# Nanobody mutations against a bacterial helix-turn-helix transcriptional regulator

Target, a bacterial helix-turn-helix transcriptional regulator: MAQLVEITNLNRSYLIRVFRQAVGMPPFTYLNQIRVRKAKQFLEKGMSVADAAIAVGMSDQSHLTRHFKRIFGITPGCYRKMSTSFKTD

Starting nanobody, numbered sequentially along the chain: EVQLVESGGGLVQPGGSLRLSCAASGGTIRNSLMGWFRQAPGKEREFVAAIEDSEGLIAYADSVKGRFTISADNSKNTAYLQMNSLKPEDTAVYYCAKIKGGGNRDWGQGTLVTVSS

This is the structural model for those sequences.
């Protein structure tokens, strides 16, 4: 939290610029990383990919799949199957 | 297999509040991902909220964020959904679920929530 931009009455373009300087990436990119990491936790607990996408605020399963694969190198469906299948044998 | 019984549904005016309970028996909710889902007439069941209390994992659908609060009481083996600022579009049968590994889920029977003037 130490690098959070104190956002009160600033315009949107300025807020984005200040955030990027403080955090090192655009706010939406940072938010997507947090969302994908949270989705990973839900998938480990058995949540479906469709439900996980909604739970983390992504528009649909395809949106989650694209971002999840970019960050973790595999699809969320593959990850979920690997994480939950061995727990039930 | 856990048995889940929802309660607390009913008829309420727009802007009102309800608290749903999901009492579990035959198994514990401790260390379990518990979820609330809803199904409106003619629509598919949709995710509302989920909690895994031991890891502090909580999530809400965007449509209910800021209005609904999910919680769990492990000593009573019960999950709750506090629903505030209810709208007609929240009208649905609400289901509690224990989400298990391997993709299986234990579902309750559902409790009807009707938001209407």

Every structure here is computed, and every outcome comes from comparing predicted interfaces rather than from measurement.

## The surface around target F42, K45 and M47

The first candidate carries E52D in the binder's CDR2. One would expect it to bind the target about as tightly as the running best, which is the starting design. E52 rests against target K45, while the shorter D52 forms a salt bridge with it. Binder E55 loses its own bridge to that lysine, so the charge pairing seems simply to move between acids. E52 stays.

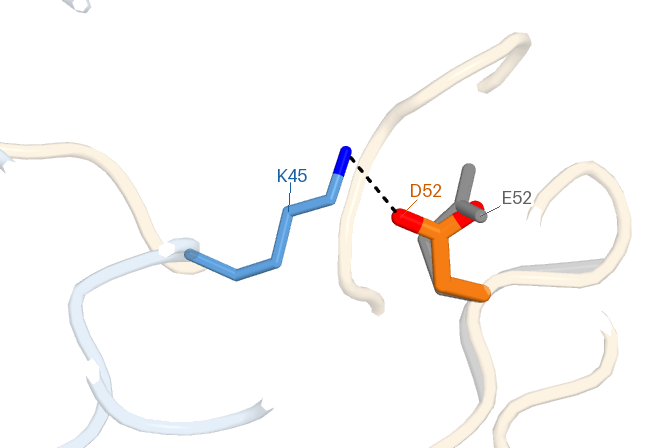
E52D near target K45, with the old side chain gray, the new one orange and target residues blue. Only one of the repeated predictions is pictured each time, with dashes for its possible hydrogen bonds; only those that persist from model to model count as bonds in the text.

The next candidate combines L33F in CDR1 with G101K in CDR3. Against the running best, it loses heavily on predicted affinity. L33 sits against target F42, K45 and M47, and G101 only grazes K45 and T84. The variant has no reliable placement on the target. The phenyl ring may crowd its site, or the lysine may be repelled by nearby target lysines, but the pair cannot separate these effects. Neither is kept.

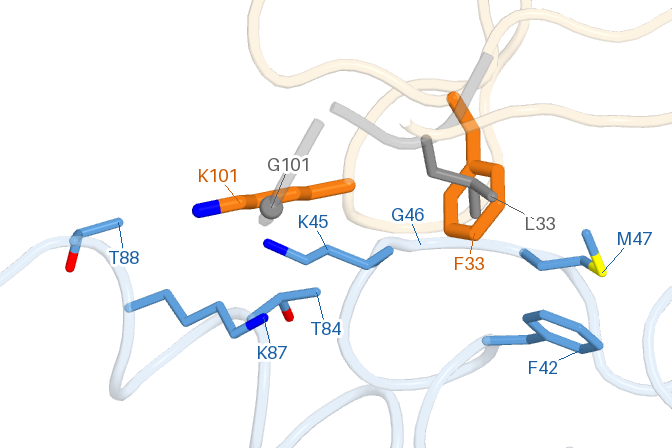
L33F and G101K with target F42, K45, M47, T84 and K87.

Variant L57I, in CDR2, behaves in the model as a severely compromised binder. L57 lies against target K38, Q41 and F42, all on one helix, and with isoleucine the model cannot settle on a complex. The two side chains have the same size and similar hydrophobicity, so the likely problem is shape: isoleucine branches right beside the backbone. L57 stays.

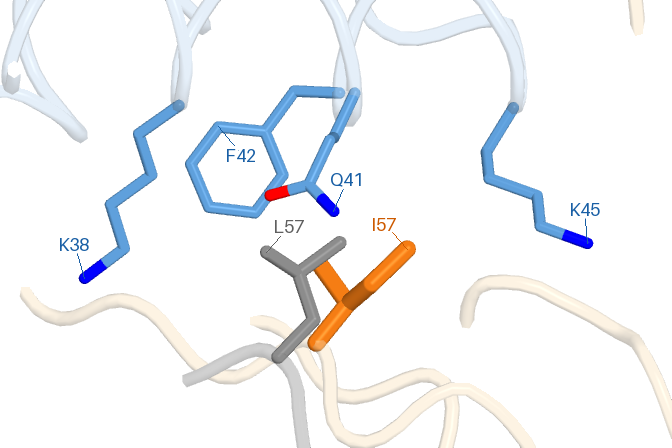
L57I with target K38, Q41, F42 and K45.

One would expect the I99Q variant, mutated in CDR3, to bind far more weakly than the running best. I99 covers target G46 and M47, and the glutamine version finds no convincing position. A methionine and a glycine offer a largely nonpolar surface, which probably repays an amide poorly for the water it gives up. The mutation is dropped.

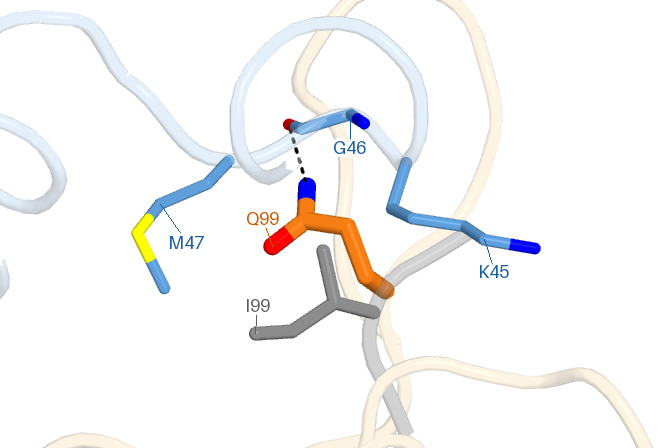
I99Q with target K45, G46 and M47.

Against the running best, the L33I variant suffers a large loss in predicted affinity. The leucine's fit against target F42, K45 and M47 gives way to an uncertain complex. With no second mutation involved, this shows that position 33 is sensitive even to a rearrangement of the same atoms. Hydrophobicity alone appears insufficient, and L33 stays.

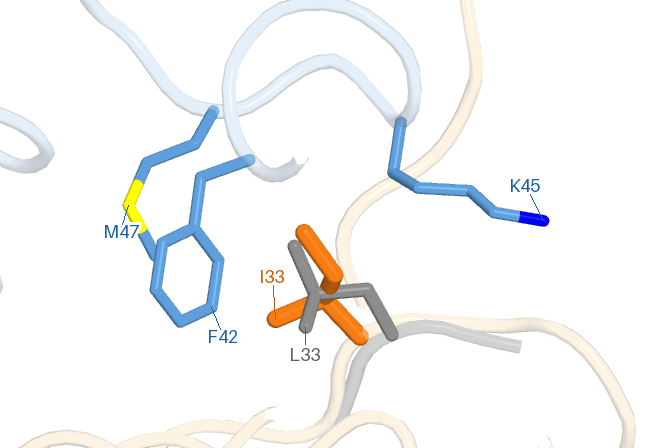
L33I with target F42, K45 and M47.

## CDR3 and the acidic residues of CDR2

Variant G101S behaves in the model as an improved binder. Where the glycine only brushes target K45 and T84, the serine rests against K87, in the loop near the target's C terminus. A small polar side chain plausibly adds contact here without adding charge, and it may also make CDR3 less floppy. This candidate becomes the running best.

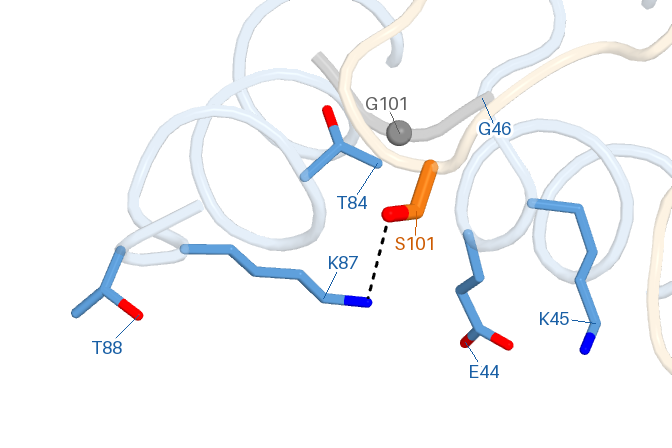
G101S with target K45, T84, K87 and T88.

One would expect the E55D variant, mutated in CDR2, to bind about as tightly as the running best. Both glutamate and aspartate form a salt bridge with target K45. The long, flexible lysine can presumably adjust to an acid that is one carbon shorter. With nothing gained, E55 stays.

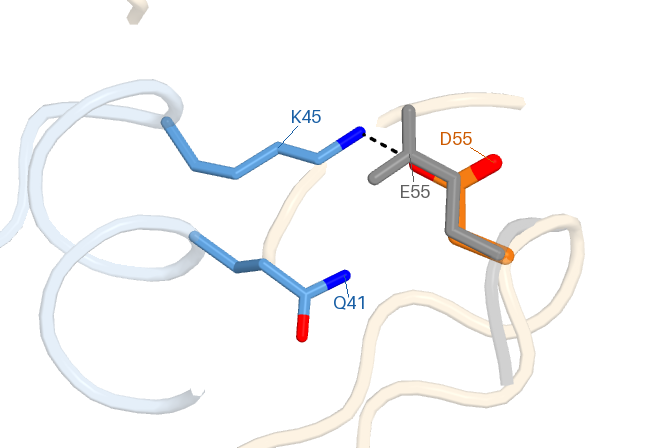
E55D with target Q41 and K45.

Against the running best, the E52W variant loses by a wide margin on predicted affinity. E52 lies against target K45, whereas the tryptophan variant cannot be placed with any certainty. Since aspartate is tolerated here, the cause could be the bulk of the indole, the loss of negative charge beside the lysine, or both. E52 is retained.

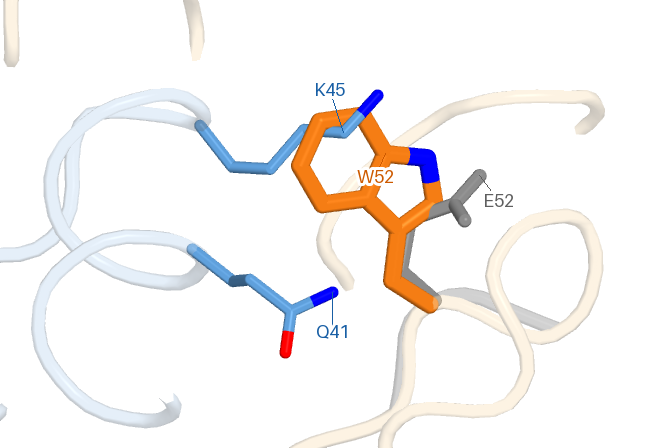
E52W near target Q41 and K45, with the variant laid onto the earlier design's pose.

The candidate with both K100W and G102R, in CDR3, behaves in the model as an improved binder. K100 only skims target K45 and G46, while W100 lies against D89. G102 is marginally in touch with T84, and R102 reaches T84, K87 and D89, though just as lightly. The indole may add useful surface, and removing a lysine near K45 may ease repulsion, but neither mutation can be credited alone. Both enter the running best.

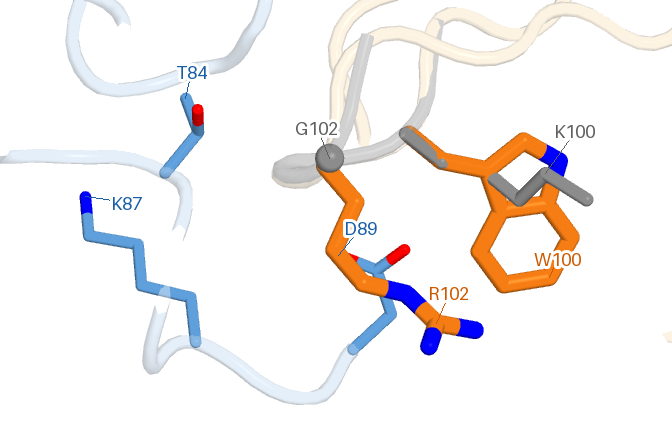
K100W and G102R with target T84, K87 and D89.

## Binder positions facing target F42

One would expect the A59G variant, mutated in CDR2, to bind more tightly than the running best. The methyl group of A59 sits against target F42 and A55, which glycine hardly reaches. The gains appear elsewhere: binder Y60 forms a backbone-to-backbone hydrogen bond with target A55, framework F47 meets target D51, and I99 regains the contact with target M47 that it has in the starting design. Removing the methyl probably lets the surfaces settle closer together, so a lost side-chain contact can be worth its price. G59 is carried forward.

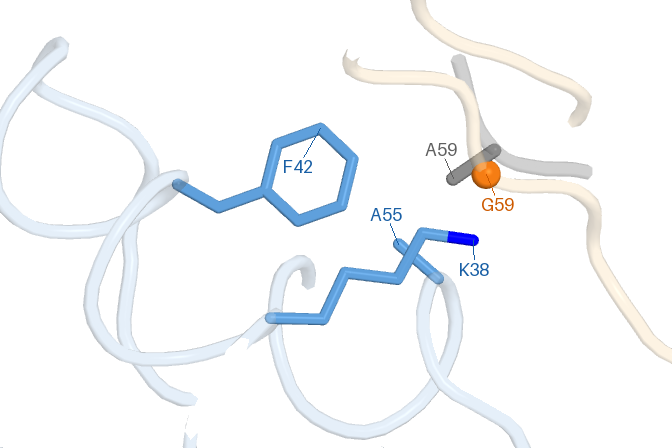
A59G with target K38, F42 and A55.

Against the running best, the variant pairing L33D with L57M loses badly on predicted affinity. Both leucines touch target F42, with L33 also meeting K45 and M47, and L57 meeting K38 and Q41. After the two mutations, no dependable complex emerges. Aspartate would put a charge against a largely nonpolar patch, and methionine lacks leucine's forked end, but their shares of the loss are unknown. Both leucines stay.

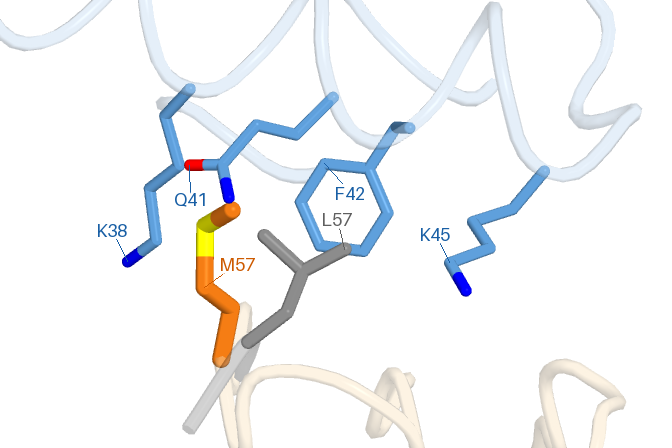
L57M with target K38, Q41, F42 and K45, with the variant laid onto the earlier design's pose.

Variant L33Y behaves in the model as a greatly weakened binder. The contacts of L33 with target F42, K45 and M47 are replaced by no clear binding mode. Tyrosine may be too large, but size cannot explain the isoleucine result. A site that closely matches leucine's shape would account for every substitution tried here. The mutation is discarded.

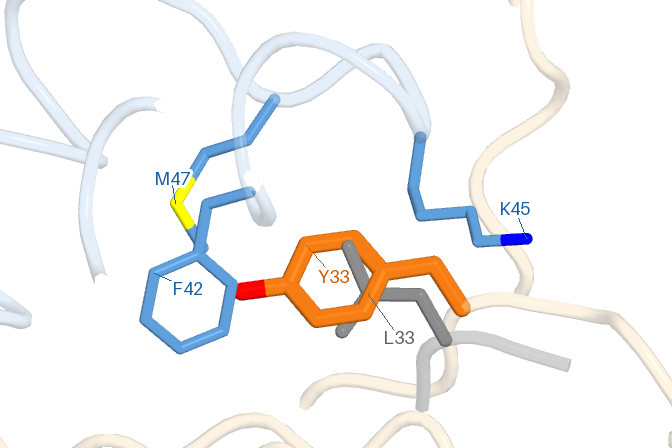
L33Y with target F42, K45 and M47.

One would expect the G59D variant to bind far more weakly than the running best. G59 lies just at the edge of contact with target F42 and A55. With aspartate, the nanobody docks differently: D59 forms a salt bridge with target K69, touches I74 and T75, and hydrogen bonds to the T75 backbone. These contacts look attractive, but they belong to a much less favored arrangement. The original site probably has no room for a carboxylate, and G59 stays.

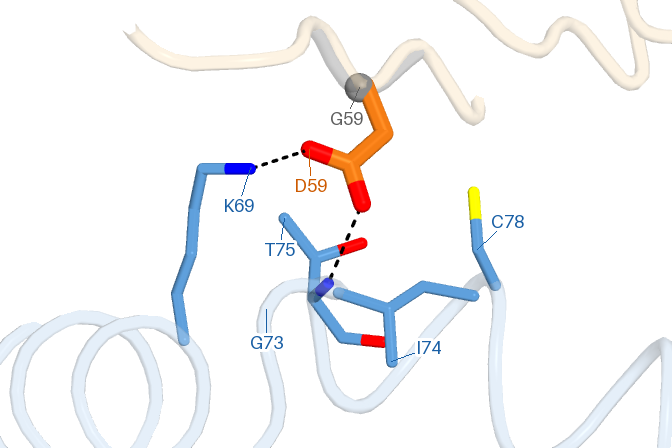
G59D with target K69, I74 and T75, with the old binder laid onto the new pose.

Against the running best, the G59R variant also loses heavily on predicted affinity. The glycine's slight contact with target F42 and A55 gives way to a complex the model cannot resolve. Both charges fare poorly here, and even alanine trails glycine, which points to lack of space as the common cause. G59 is retained.

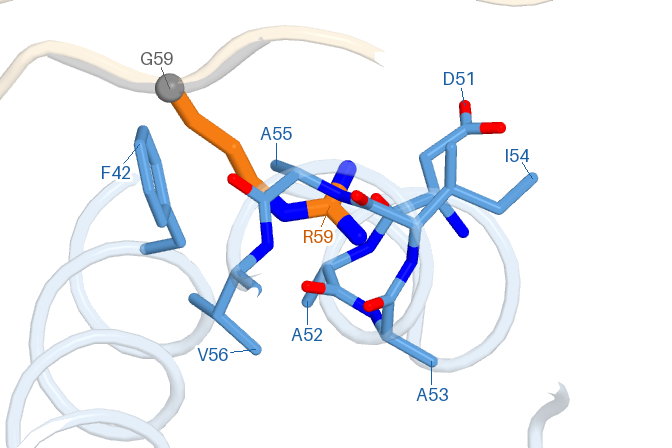
G59R with target F42, D51, I54 and A55, with the variant laid onto the earlier design's pose.

## The CDR2 backbone and the CDR3 side chains

Variant I58K, in CDR2, behaves in the model as a binder roughly equivalent to the running best. Isoleucine and lysine both make the same hydrogen bond to target K38 through their backbone. That likely explains why such a different side chain matters so little, even between the sensitive positions 57 and 59. I58 stays.

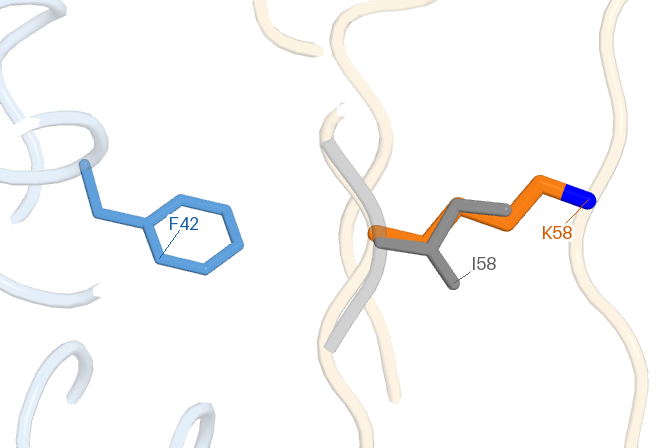
I58K near target F42.

One would expect the variant combining W100T and R105N, both in CDR3, to bind more weakly than the running best. In this model W100 only brushes target K45 and G46, as does T100, so the tryptophan's earlier contact with D89 does not seem to be a fixed feature. R105 forms a salt bridge with target D51, whereas N105 makes no lasting contact. The lost charge pair is the likelier cause, although the two mutations are not tested apart. Neither is kept.

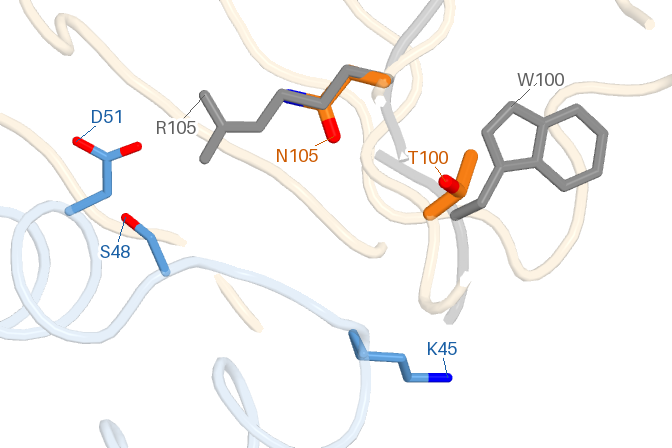
W100T and R105N with target K45, S48 and D51.

## The whole interface

The best design overall carries A59G, K100W, G101S and G102R. It is predicted to bind far better than the starting nanobody, with moderate confidence in the modelled interface.

Final nanobody: EVQLVESGGGLVQPGGSLRLSCAASGGTIRNSLMGWFRQAPGKEREFVAAIEDSEGLIGYADSVKGRFTISADNSKNTAYLQMNSLKPEDTAVYYCAKIWSRGNRDWGQGTLVTVSS

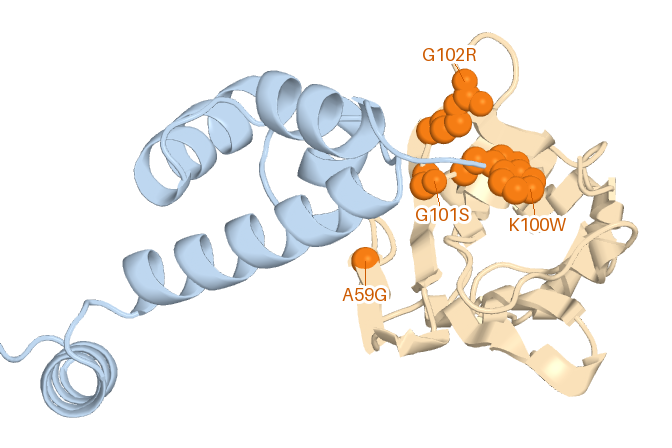
The whole final complex, with the target pale blue, the binder pale orange and side chains that differ from the start as orange spheres.

The predictions favor a closely fitted hydrophobic core around target F42 and M47. Binder positions 33 and 57 do best with leucine, and position 99 with isoleucine rather than a polar amide. Framework F47 extends this surface over target M47, D51, I54 and A55, though it is never varied. Position 59 favors glycine, which appears to let the backbone of binder Y60 reach target A55. Position 58 contributes a backbone hydrogen bond to target K38 and accepts either isoleucine or lysine.

Around that core, the predictions favor complementary charges: acids at binder positions 52 and 55 near target K45, with aspartate tolerated at either, and probably arginine at 105 opposite target D51. In CDR3 they favor serine at 101 against target K87. They also favor W100 with R102, but only as a pair, and neither makes a firm contact in the final model.

The changes to avoid, by these predictions, are isoleucine at 33 or 57, aromatic rings at 33, tryptophan at 52, glutamine at 99 and any added side chain at 59, especially a charged one.